Designing a minibinder against a CheY-like chemotaxis protein from Gammaproteobacteria

Target sequence: MQQTPFRIATIQDDSEDNRLLARIFARDEFDVSSFETPRELIQYMRIQPVPHCVITDLTIKKSSGVELIEKIRHNTRWKDVPILVLAKSVSKQELIELNRLKINSYIVKPYQPPRLFSDVLKLLGLEVVTEKKAVKRKVLKH

Starting binder sequence: MSEEEEESEEEYIRRQKEQIRKQLYKLKRSGDDEGLAALFAAVQDMPPRVREFFRELFDELLQ

Backbone model:
Amino acid sequence: MQQTPFRIATIQDDSEDNRLLARIFARDEFDVSSFETPRELIQYMRIQPVPHCVITDLTIKKSSGVELIEKIRHNTRWKDVPILVLAKSVSKQELIELNRLKINSYIVKPYQPPRLFSDVLKLLGLEVVTEKKAVKRKVLKH
Amino acid sequence: MSEEEEESEEEYIRRQKEQIRKQLYKLKRSGDDEGLAALFAAVQDMPPRVREFFRELFDELLQ
């Protein structure tokens, strides 16, 4: 039985962007840990259990989100954690690296909060089935 | 009147693989990086077998 919240780690260099993510998942089912730098997440990785999902920006101030993802994928405990990437744009070279690093989801900014929420649920093995499928079935039956 | 409107999972996967191959090749040839990023994002909504096919094909064509 699931008795603890799903843990989500978010990394964006803007504290307001991180606060938006936390508000999107402000429900008893989720526990959001927010980081503004790769260093903060790396320190967290040393002592904390693996989160159920990581949401990271591709650019984190003067750091590369690709480099952070590499460190996650090379960490023995965290190597298979689901990762969702947020970016305004992605170069061809970055796409090649993201593909090699087996990221799980990618959203172009600006994003709609319901879409981000739905995508994270899919990564967690959950889905927003009732509302969307109910609407779809009603239309298709006509 | 009942109709066979459902595509089997195997047929869906095959069709998606064919469409992805065509689109990826076209985007590579044209140098359309925005289209490439959009395809990359769209594939994430697809079944695991399609995503694995895409990842391998992407590596093959863009390495």
């Amino acid at each position: 039985m699931q008795q603890t919240p799903f843990r989500i780690a978010t990394i964006q260099d803007d504290s307001e962007d991180n606060r938006l993510l936390a508000r999107i998942f402000a429900r008893d089912e989720f526990d959001v840990s927010s980081f503004e730098t790769p260093r903060e997440l790396i320190q967290y990785m040393r002592i904390q259990p693996v989160p159920h999902c990581v949401i990271t920006d591709l650019t984190i101030k003067k750091s590369s989100g690709v480099e952070l993802i590499e460190k996650i994928r090379h960490n023995t405990r965290w190597k298979d954690v689901p990762i969702l990437v947020l970016a305004k744009s992605v170069s061809k070279q970055e796409l090649i690296e993201l593909n090699r690093l087996k990221i799980n989801s990618y959203i172009v900014k600006p994003y709609q909060p319901p879409r981000l929420f739905s995508d994270v649920l899919k990564l967690l093995g959950l889905e927003v089935v009732t509302e969307k499928k109910a609407v779809k079935r009603k239309v298709l039956k006509h | 009147m009942s109709e066979e409107e459902e595509e089997s999972e195997e047929e869906y996967i095959r069709r998606q693989k064919e469409q992805i191959r065509k689109q990826l090749y076209k985007l590579k040839r044209s140098g359309d990086d925005e289209g490439l990023a959009a395809l990359f994002a769209a594939v994430q909504d697809m079944p695991p077998r399609v995503r694995e096919f895409f990842r391998e094909l992407f590596d093959e064509l863009l390495q």

All structures and binding effects described here were predicted by computation, and none was measured in an experiment.

1. The starting binder, as the first incumbent, had aspartate 33 changed to isoleucine. Asp33, in helix 2, had only grazed the target's Lys92 and Leu95. The variant's predicted interaction lost much of the incumbent's strength, and no reliable pose emerged. A negative charge near Lys92 may have mattered more than such light contact suggested.

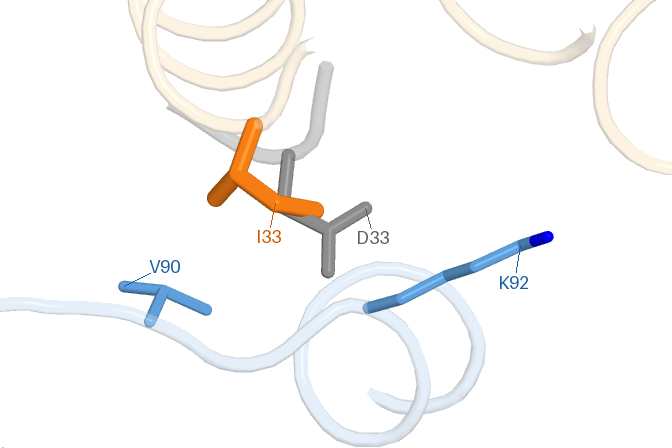
Aspartate 33 to isoleucine, overlaid on the incumbent's pose near Val90 and Lys92, with the old side chain gray, the new one orange and target residues blue. Dashes in these pictures mark polar contacts in a single prediction; only those that persist from model to model count as bonds in the text.

2. Glutamine 44, in helix 2, was changed to methionine. Gln44 had rested against the target's Ser105. The change made for a better predicted binder, which became the incumbent. Met44 reached both Asn104 and Ser105, although the binder's Asp59 lost its hydrogen bond to Asn99. A flexible nonpolar side chain probably fitted this edge of the target's strand more closely than an amide.

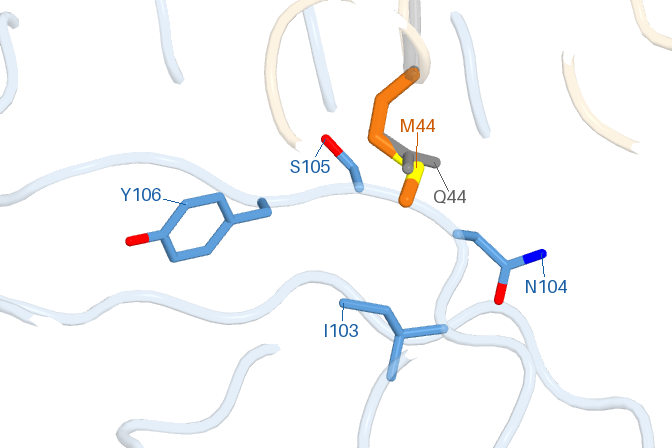
Glutamine 44 to methionine, with the target's Ile103, Asn104, Ser105 and Tyr106.

3. This variant combined phenylalanine 40 to leucine, arginine 55 to lysine and glutamine 63 to isoleucine. Phe40 had packed against the target's Leu95, Leu98, Asn99, Ile103 and Tyr106. Arg55 had made a backbone hydrogen bond with Asn99 and touched Lys102, while Gln63 skimmed Ile96. The variant was predicted to underperform the incumbent badly and could not be placed with confidence. Leucine may have underfilled the largely hydrophobic site at position 40, though the other changes could have contributed.

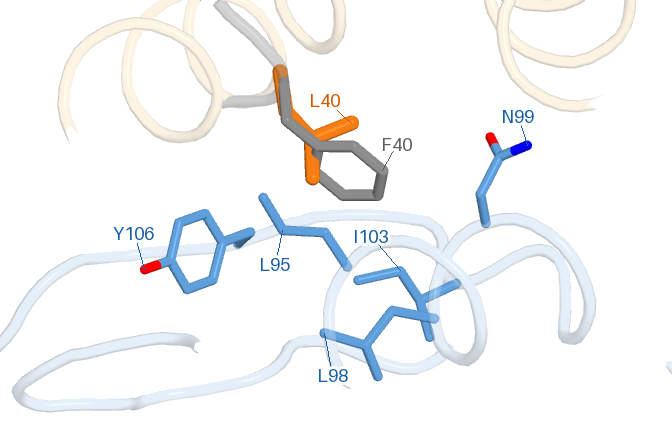
Phenylalanine 40 to leucine, overlaid on the incumbent's pose among the target's Leu95, Leu98, Ile103 and Tyr106.

4. Phenylalanine 40 to arginine came with alanine 41 to glycine and aspartate 45 to glutamate. Beside Phe40's site, Ala41 had touched the target's Tyr106, and Asp45 had formed a salt bridge with Arg115. The modelled interaction weakened sharply, leaving no dependable pose. Burying a charge among nonpolar residues is costly and glycine tends to loosen helices, so either could have been responsible.

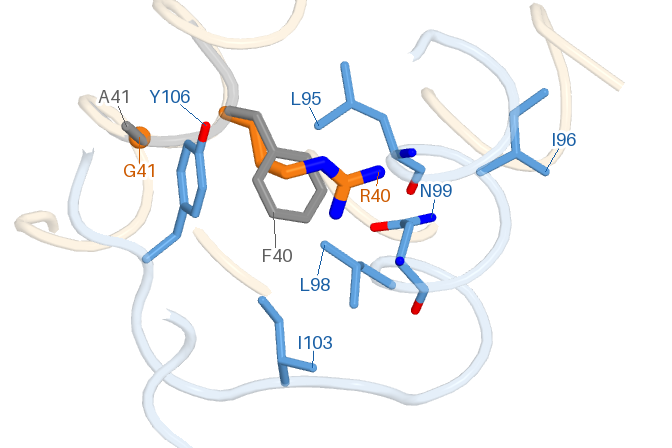
Phenylalanine 40 to arginine and alanine 41 to glycine, overlaid on the incumbent's pose near the target's Leu95, Ile103 and Tyr106.

5. The changes were alanine 37 to glutamate, arginine 51 to lysine and leucine 62 to phenylalanine. Ala37 had touched the target's Leu95 and Leu62 its Ile96, while Arg51 had no lasting contact. Together they made for a better predicted binder, and all were carried forward. In a shifted pose, Glu37 met Val90 and hydrogen-bonded to Tyr106, Lys51 hydrogen-bonded to the Asn104 backbone, and Phe62 covered Lys92 and Ile96. The binder's Leu36 also gained Leu95, and Met44 gained Tyr106. Added hydrogen bonds and broader packing plausibly helped, but no single change could be credited.

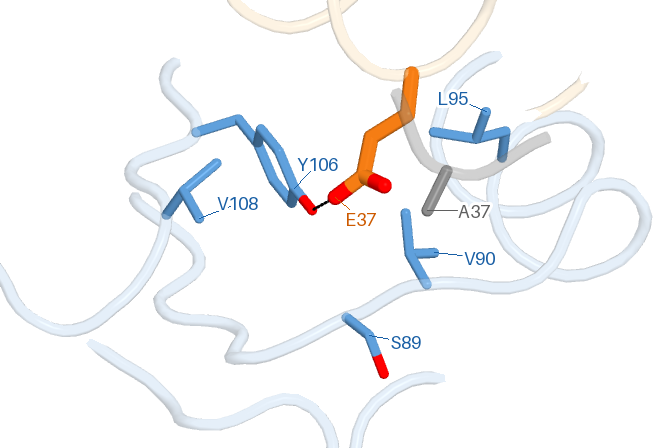
Alanine 37 to glutamate, with the target's Val90, Leu95 and Tyr106.

6. Leucine 36, which had lain against the target's Leu95, was changed to phenylalanine. This binder fell far short of the incumbent in predicted affinity. Phe36 touched Lys92 instead, and new contacts from the binder's Glu37 to Ser89 and Arg55 to the Ile103 backbone did not compensate. The ring was probably too bulky to fit where leucine had.

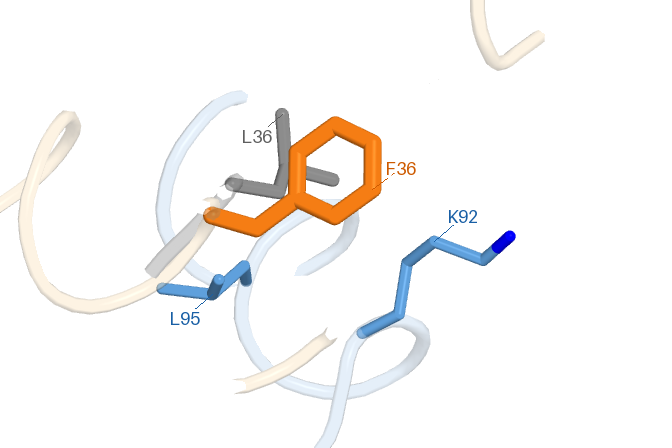
Leucine 36 to phenylalanine, with the target's Lys92 and Leu95.

7. Glutamate 5 to phenylalanine and lysine 22 to leucine accompanied glutamate 37 to tryptophan. Only Glu37 had held steady contacts, with the target's Val90 and Tyr106. The predicted interaction lost a great deal of strength. Trp37 spread over Ser89, Val90, Leu95 and Val108, but the hydrogen bond to Tyr106 vanished, the pose moved, and the binder's Phe40 and Met44 both left that tyrosine. The new packing apparently displaced more valuable contacts, though the distant changes were not tested separately.

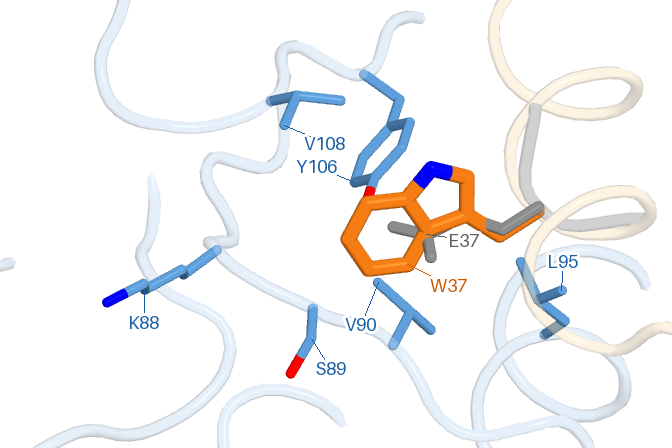
Glutamate 37 to tryptophan, with the target's Ser89, Val90, Leu95, Tyr106 and Val108.

8. Glutamate 6 to glutamine and lysine 22 to arginine, both at positions without steady contact, joined phenylalanine 40 to tryptophan. Phe40 had been touching the target's Leu95, Asn99, Ile103 and Tyr106. The result was a much worse predicted binder. Trp40 traded Asn99 for Leu98, the pose shifted, and the binder's Met44 slid from Tyr106 to Ile103 and Asn104. The larger ring most likely crowded the site.

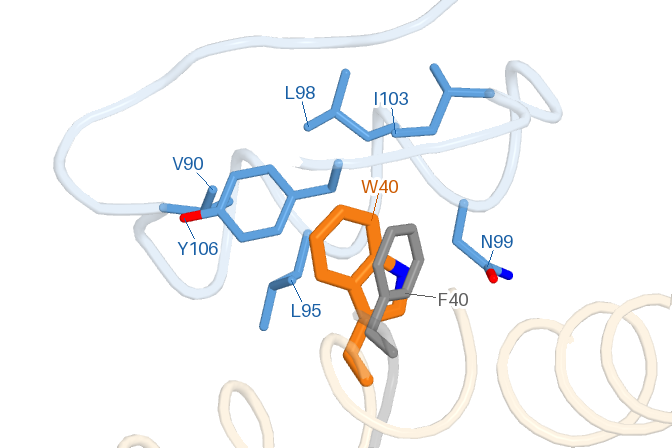
Phenylalanine 40 to tryptophan, with the target's Leu95, Leu98, Asn99, Ile103 and Tyr106.

9. This variant carried alanine 38 to arginine, methionine 46 to glutamate and phenylalanine 58 to methionine. Only Phe58, in helix 3, had engaged the target, at Leu95, Ile96 and Asn99. The variant was predicted to outbind the incumbent and replaced it. Met58 kept the same partners, Arg38 and Glu46 made no steady contact, and an adjusted pose brought the binder's Glu37 onto Leu95. Methionine's flexibility may have allowed closer seating, or the new charges may have suited the binder's surface.

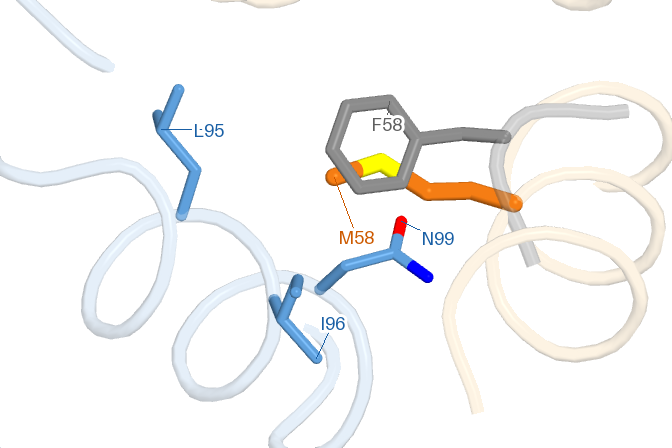
Phenylalanine 58 to methionine, with the target's Leu95, Ile96 and Asn99.

10. Glutamine 23, in helix 1 and clear of the target, was changed to glutamate. The predicted interaction kept about the same strength, and the incumbent stayed. Glu23 also made no contact, which probably explained the tolerance, although the pose shifted and the binder's Glu37 left Leu95.

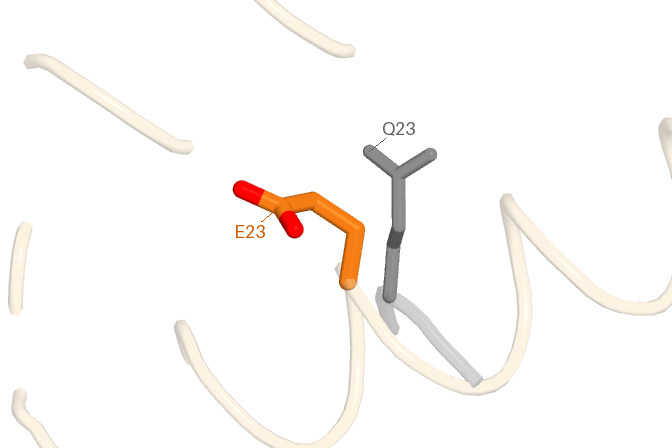
Glutamine 23 to glutamate, with no target residue near enough to draw.

11. Methionine 1 to proline and serine 2 to leucine came with arginine 55 to histidine. Only Arg55 had steadily touched the target, at Asn99 and Lys102. The changes made for a worse predicted binder. In a shifted pose, Pro1 brushed Lys141, while His55 kept the backbone hydrogen bond with Asn99 and added another, but lost Lys102. Arginine's long reach may have been worth more than the cost of its charge beside a lysine.

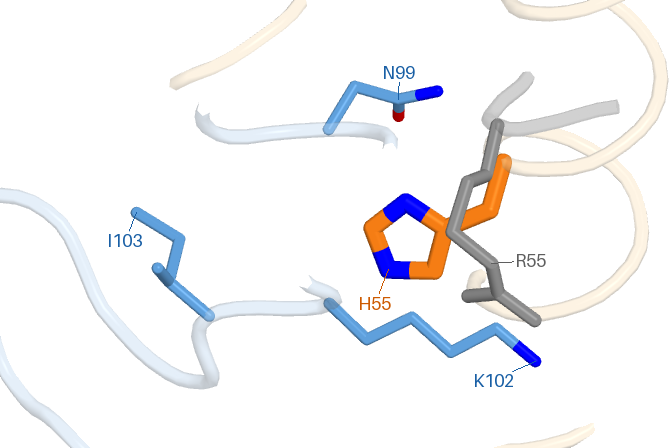
Arginine 55 to histidine, with the target's Asn99, Lys102 and Ile103.

12. Aspartate 33 to isoleucine was combined with phenylalanine 40 to tyrosine and aspartate 59 to glutamine. Asp33 had rested on the target's Lys92, Phe40 had filled its hydrophobic site, and Asp59 had regained its hydrogen bond to Asn99. This binder was predicted to trail the incumbent widely and had no trustworthy pose. Ile33 alone had been very costly earlier, so the result said little about tyrosine or glutamine.

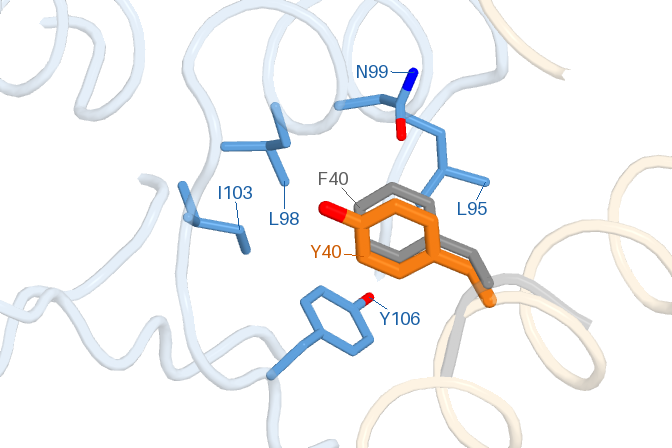
Phenylalanine 40 to tyrosine, with the target's Leu95, Leu98, Asn99, Ile103 and Tyr106.

13. Glutamine 16, in helix 1 and without steady target contact, was changed to alanine. Predicted strength held roughly level, and the incumbent was retained. The pose moved, but Ala16 made no lasting contact either, and alanine generally suits a helix.

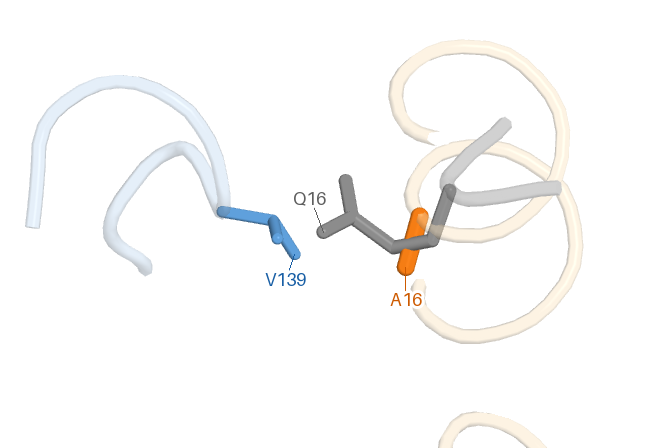
Glutamine 16 to alanine, with the target's Val139.

14. The changes were glutamate 3 to tryptophan, glutamate 6 to isoleucine and methionine 58 to isoleucine. Glu3 had been free, Glu6 had touched the target's Val135, and Met58 had covered Leu95, Ile96 and Asn99. They made for a far worse predicted binder. Trp3 met Leu140 and Ile6 met Arg137 and Lys138 in the target's tail, but Ile58 kept only Asn99. The pose shifted, and the binder's Phe40 lost Leu98 and Asn99. Branched isoleucine probably lacked the reach of methionine or phenylalanine, though the tail contacts may also have pulled the binder aside.

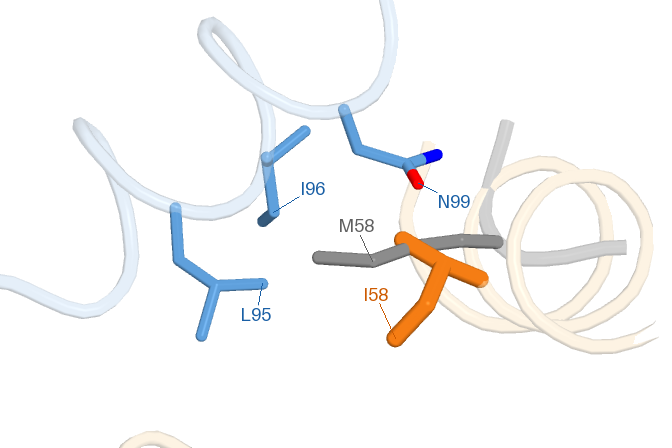
Methionine 58 to isoleucine, with the target's Leu95, Ile96 and Asn99.

15. Methionine 1 to glutamate joined phenylalanine 40 to valine and phenylalanine 54 to threonine. Met1 had no steady partner, Phe40 had occupied its usual site, and Phe54 had only skimmed the target's Asn99. The variant underperformed the incumbent heavily in predicted binding, and its placement was uncertain. Losing both rings could have hollowed out the interface and the binder's own core.

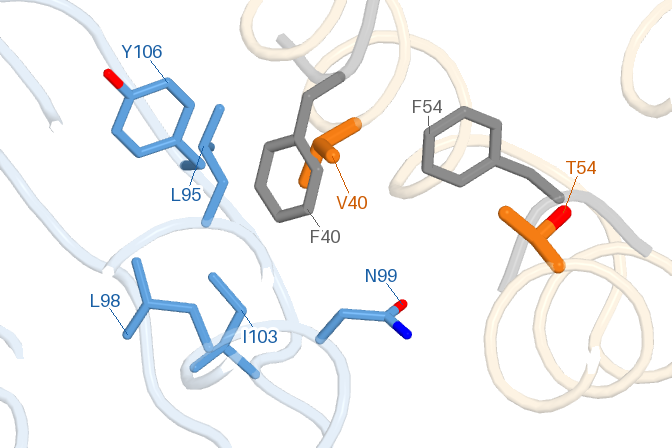
Phenylalanine 40 to valine and phenylalanine 54 to threonine, near the target's Leu95, Asn99 and Tyr106.

16. This variant had methionine 1 to tyrosine, phenylalanine 54 to arginine and arginine 55 to threonine. Met1 had been free, Phe54 had grazed the target's Asn99, and Arg55 had engaged Asn99 and Lys102. The computed interaction weakened greatly, with no credible pose. Threonine may have been too short to replace Arg55, and a charge at position 54 may have disturbed the fold.

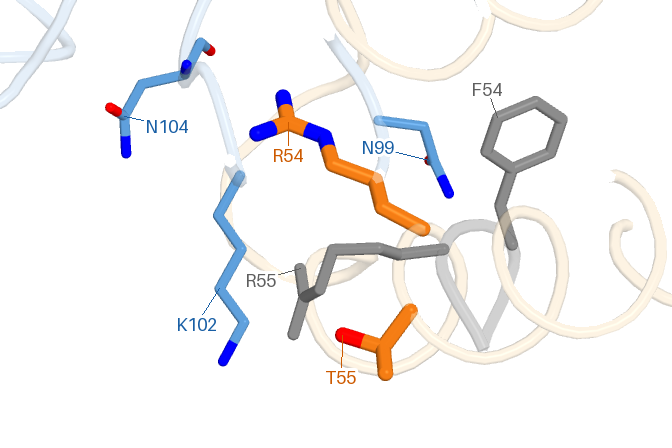
Arginine 55 to threonine and phenylalanine 54 to arginine, overlaid on the incumbent's pose near the target's Asn99, Lys102 and Asn104.

17. Glutamate 37 to aspartate came with phenylalanine 40 to alanine and lysine 51 to glycine. Glu37 had hydrogen-bonded to the target's Tyr106 and Lys51 to its Asn104 backbone, with Phe40 packed in its hydrophobic site. The changes made for a much worse predicted binder that found no convincing pose. Each shortened an interacting side chain, so all may have contributed.

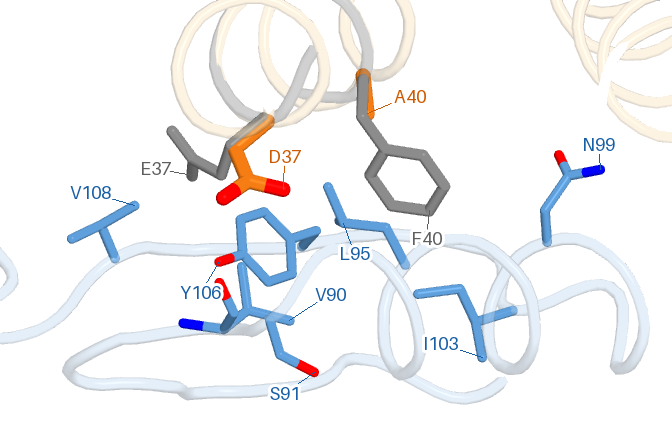
Glutamate 37 to aspartate and phenylalanine 40 to alanine, with the target's Val90, Leu95, Ile103 and Tyr106.

The best design was variant 9, which carried Glu37, Arg38, Met44, Glu46, Lys51, Met58 and Phe62. It was predicted to bind far better than the starting design, with a confidently modelled interface.

Final binder sequence: MSEEEEESEEEYIRRQKEQIRKQLYKLKRSGDDEGLERLFAAVMDEPPRVKEFFRELMDELFQ

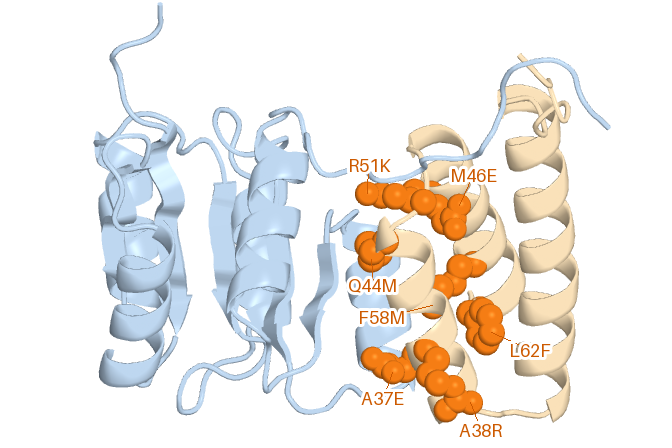
The final complex, with the target pale blue, the binder pale orange and side chains that differ from the start shown as orange spheres.

The predictions favored a binder whose helices 2 and 3 covered the target's Leu95, Ile96, Leu98, Asn99, Ile103 and Tyr106. At the center they favored phenylalanine at binder position 40; every replacement fared badly, although always in the company of other changes. Around it they favored well-fitted nonpolar side chains: leucine at 36, methionine at 44 and, as parts of combined changes, methionine at 58 and phenylalanine at 62.

At the rim, the favored design kept polar residues: Asp33 beside the target's Lys92, Glu37 bonded to Tyr106, Asp45 paired with Arg115, Lys51 on the Asn104 backbone, and Arg55 and Asp59 at Asn99. Binder positions 16 and 23 tolerated the changes tried. The predictions argued most directly against isoleucine at 33 and phenylalanine at 36, and less directly against tryptophan at 37 or 40, shorter side chains at 40, 55 or 58, and packing on the target's tail at the expense of the central patch.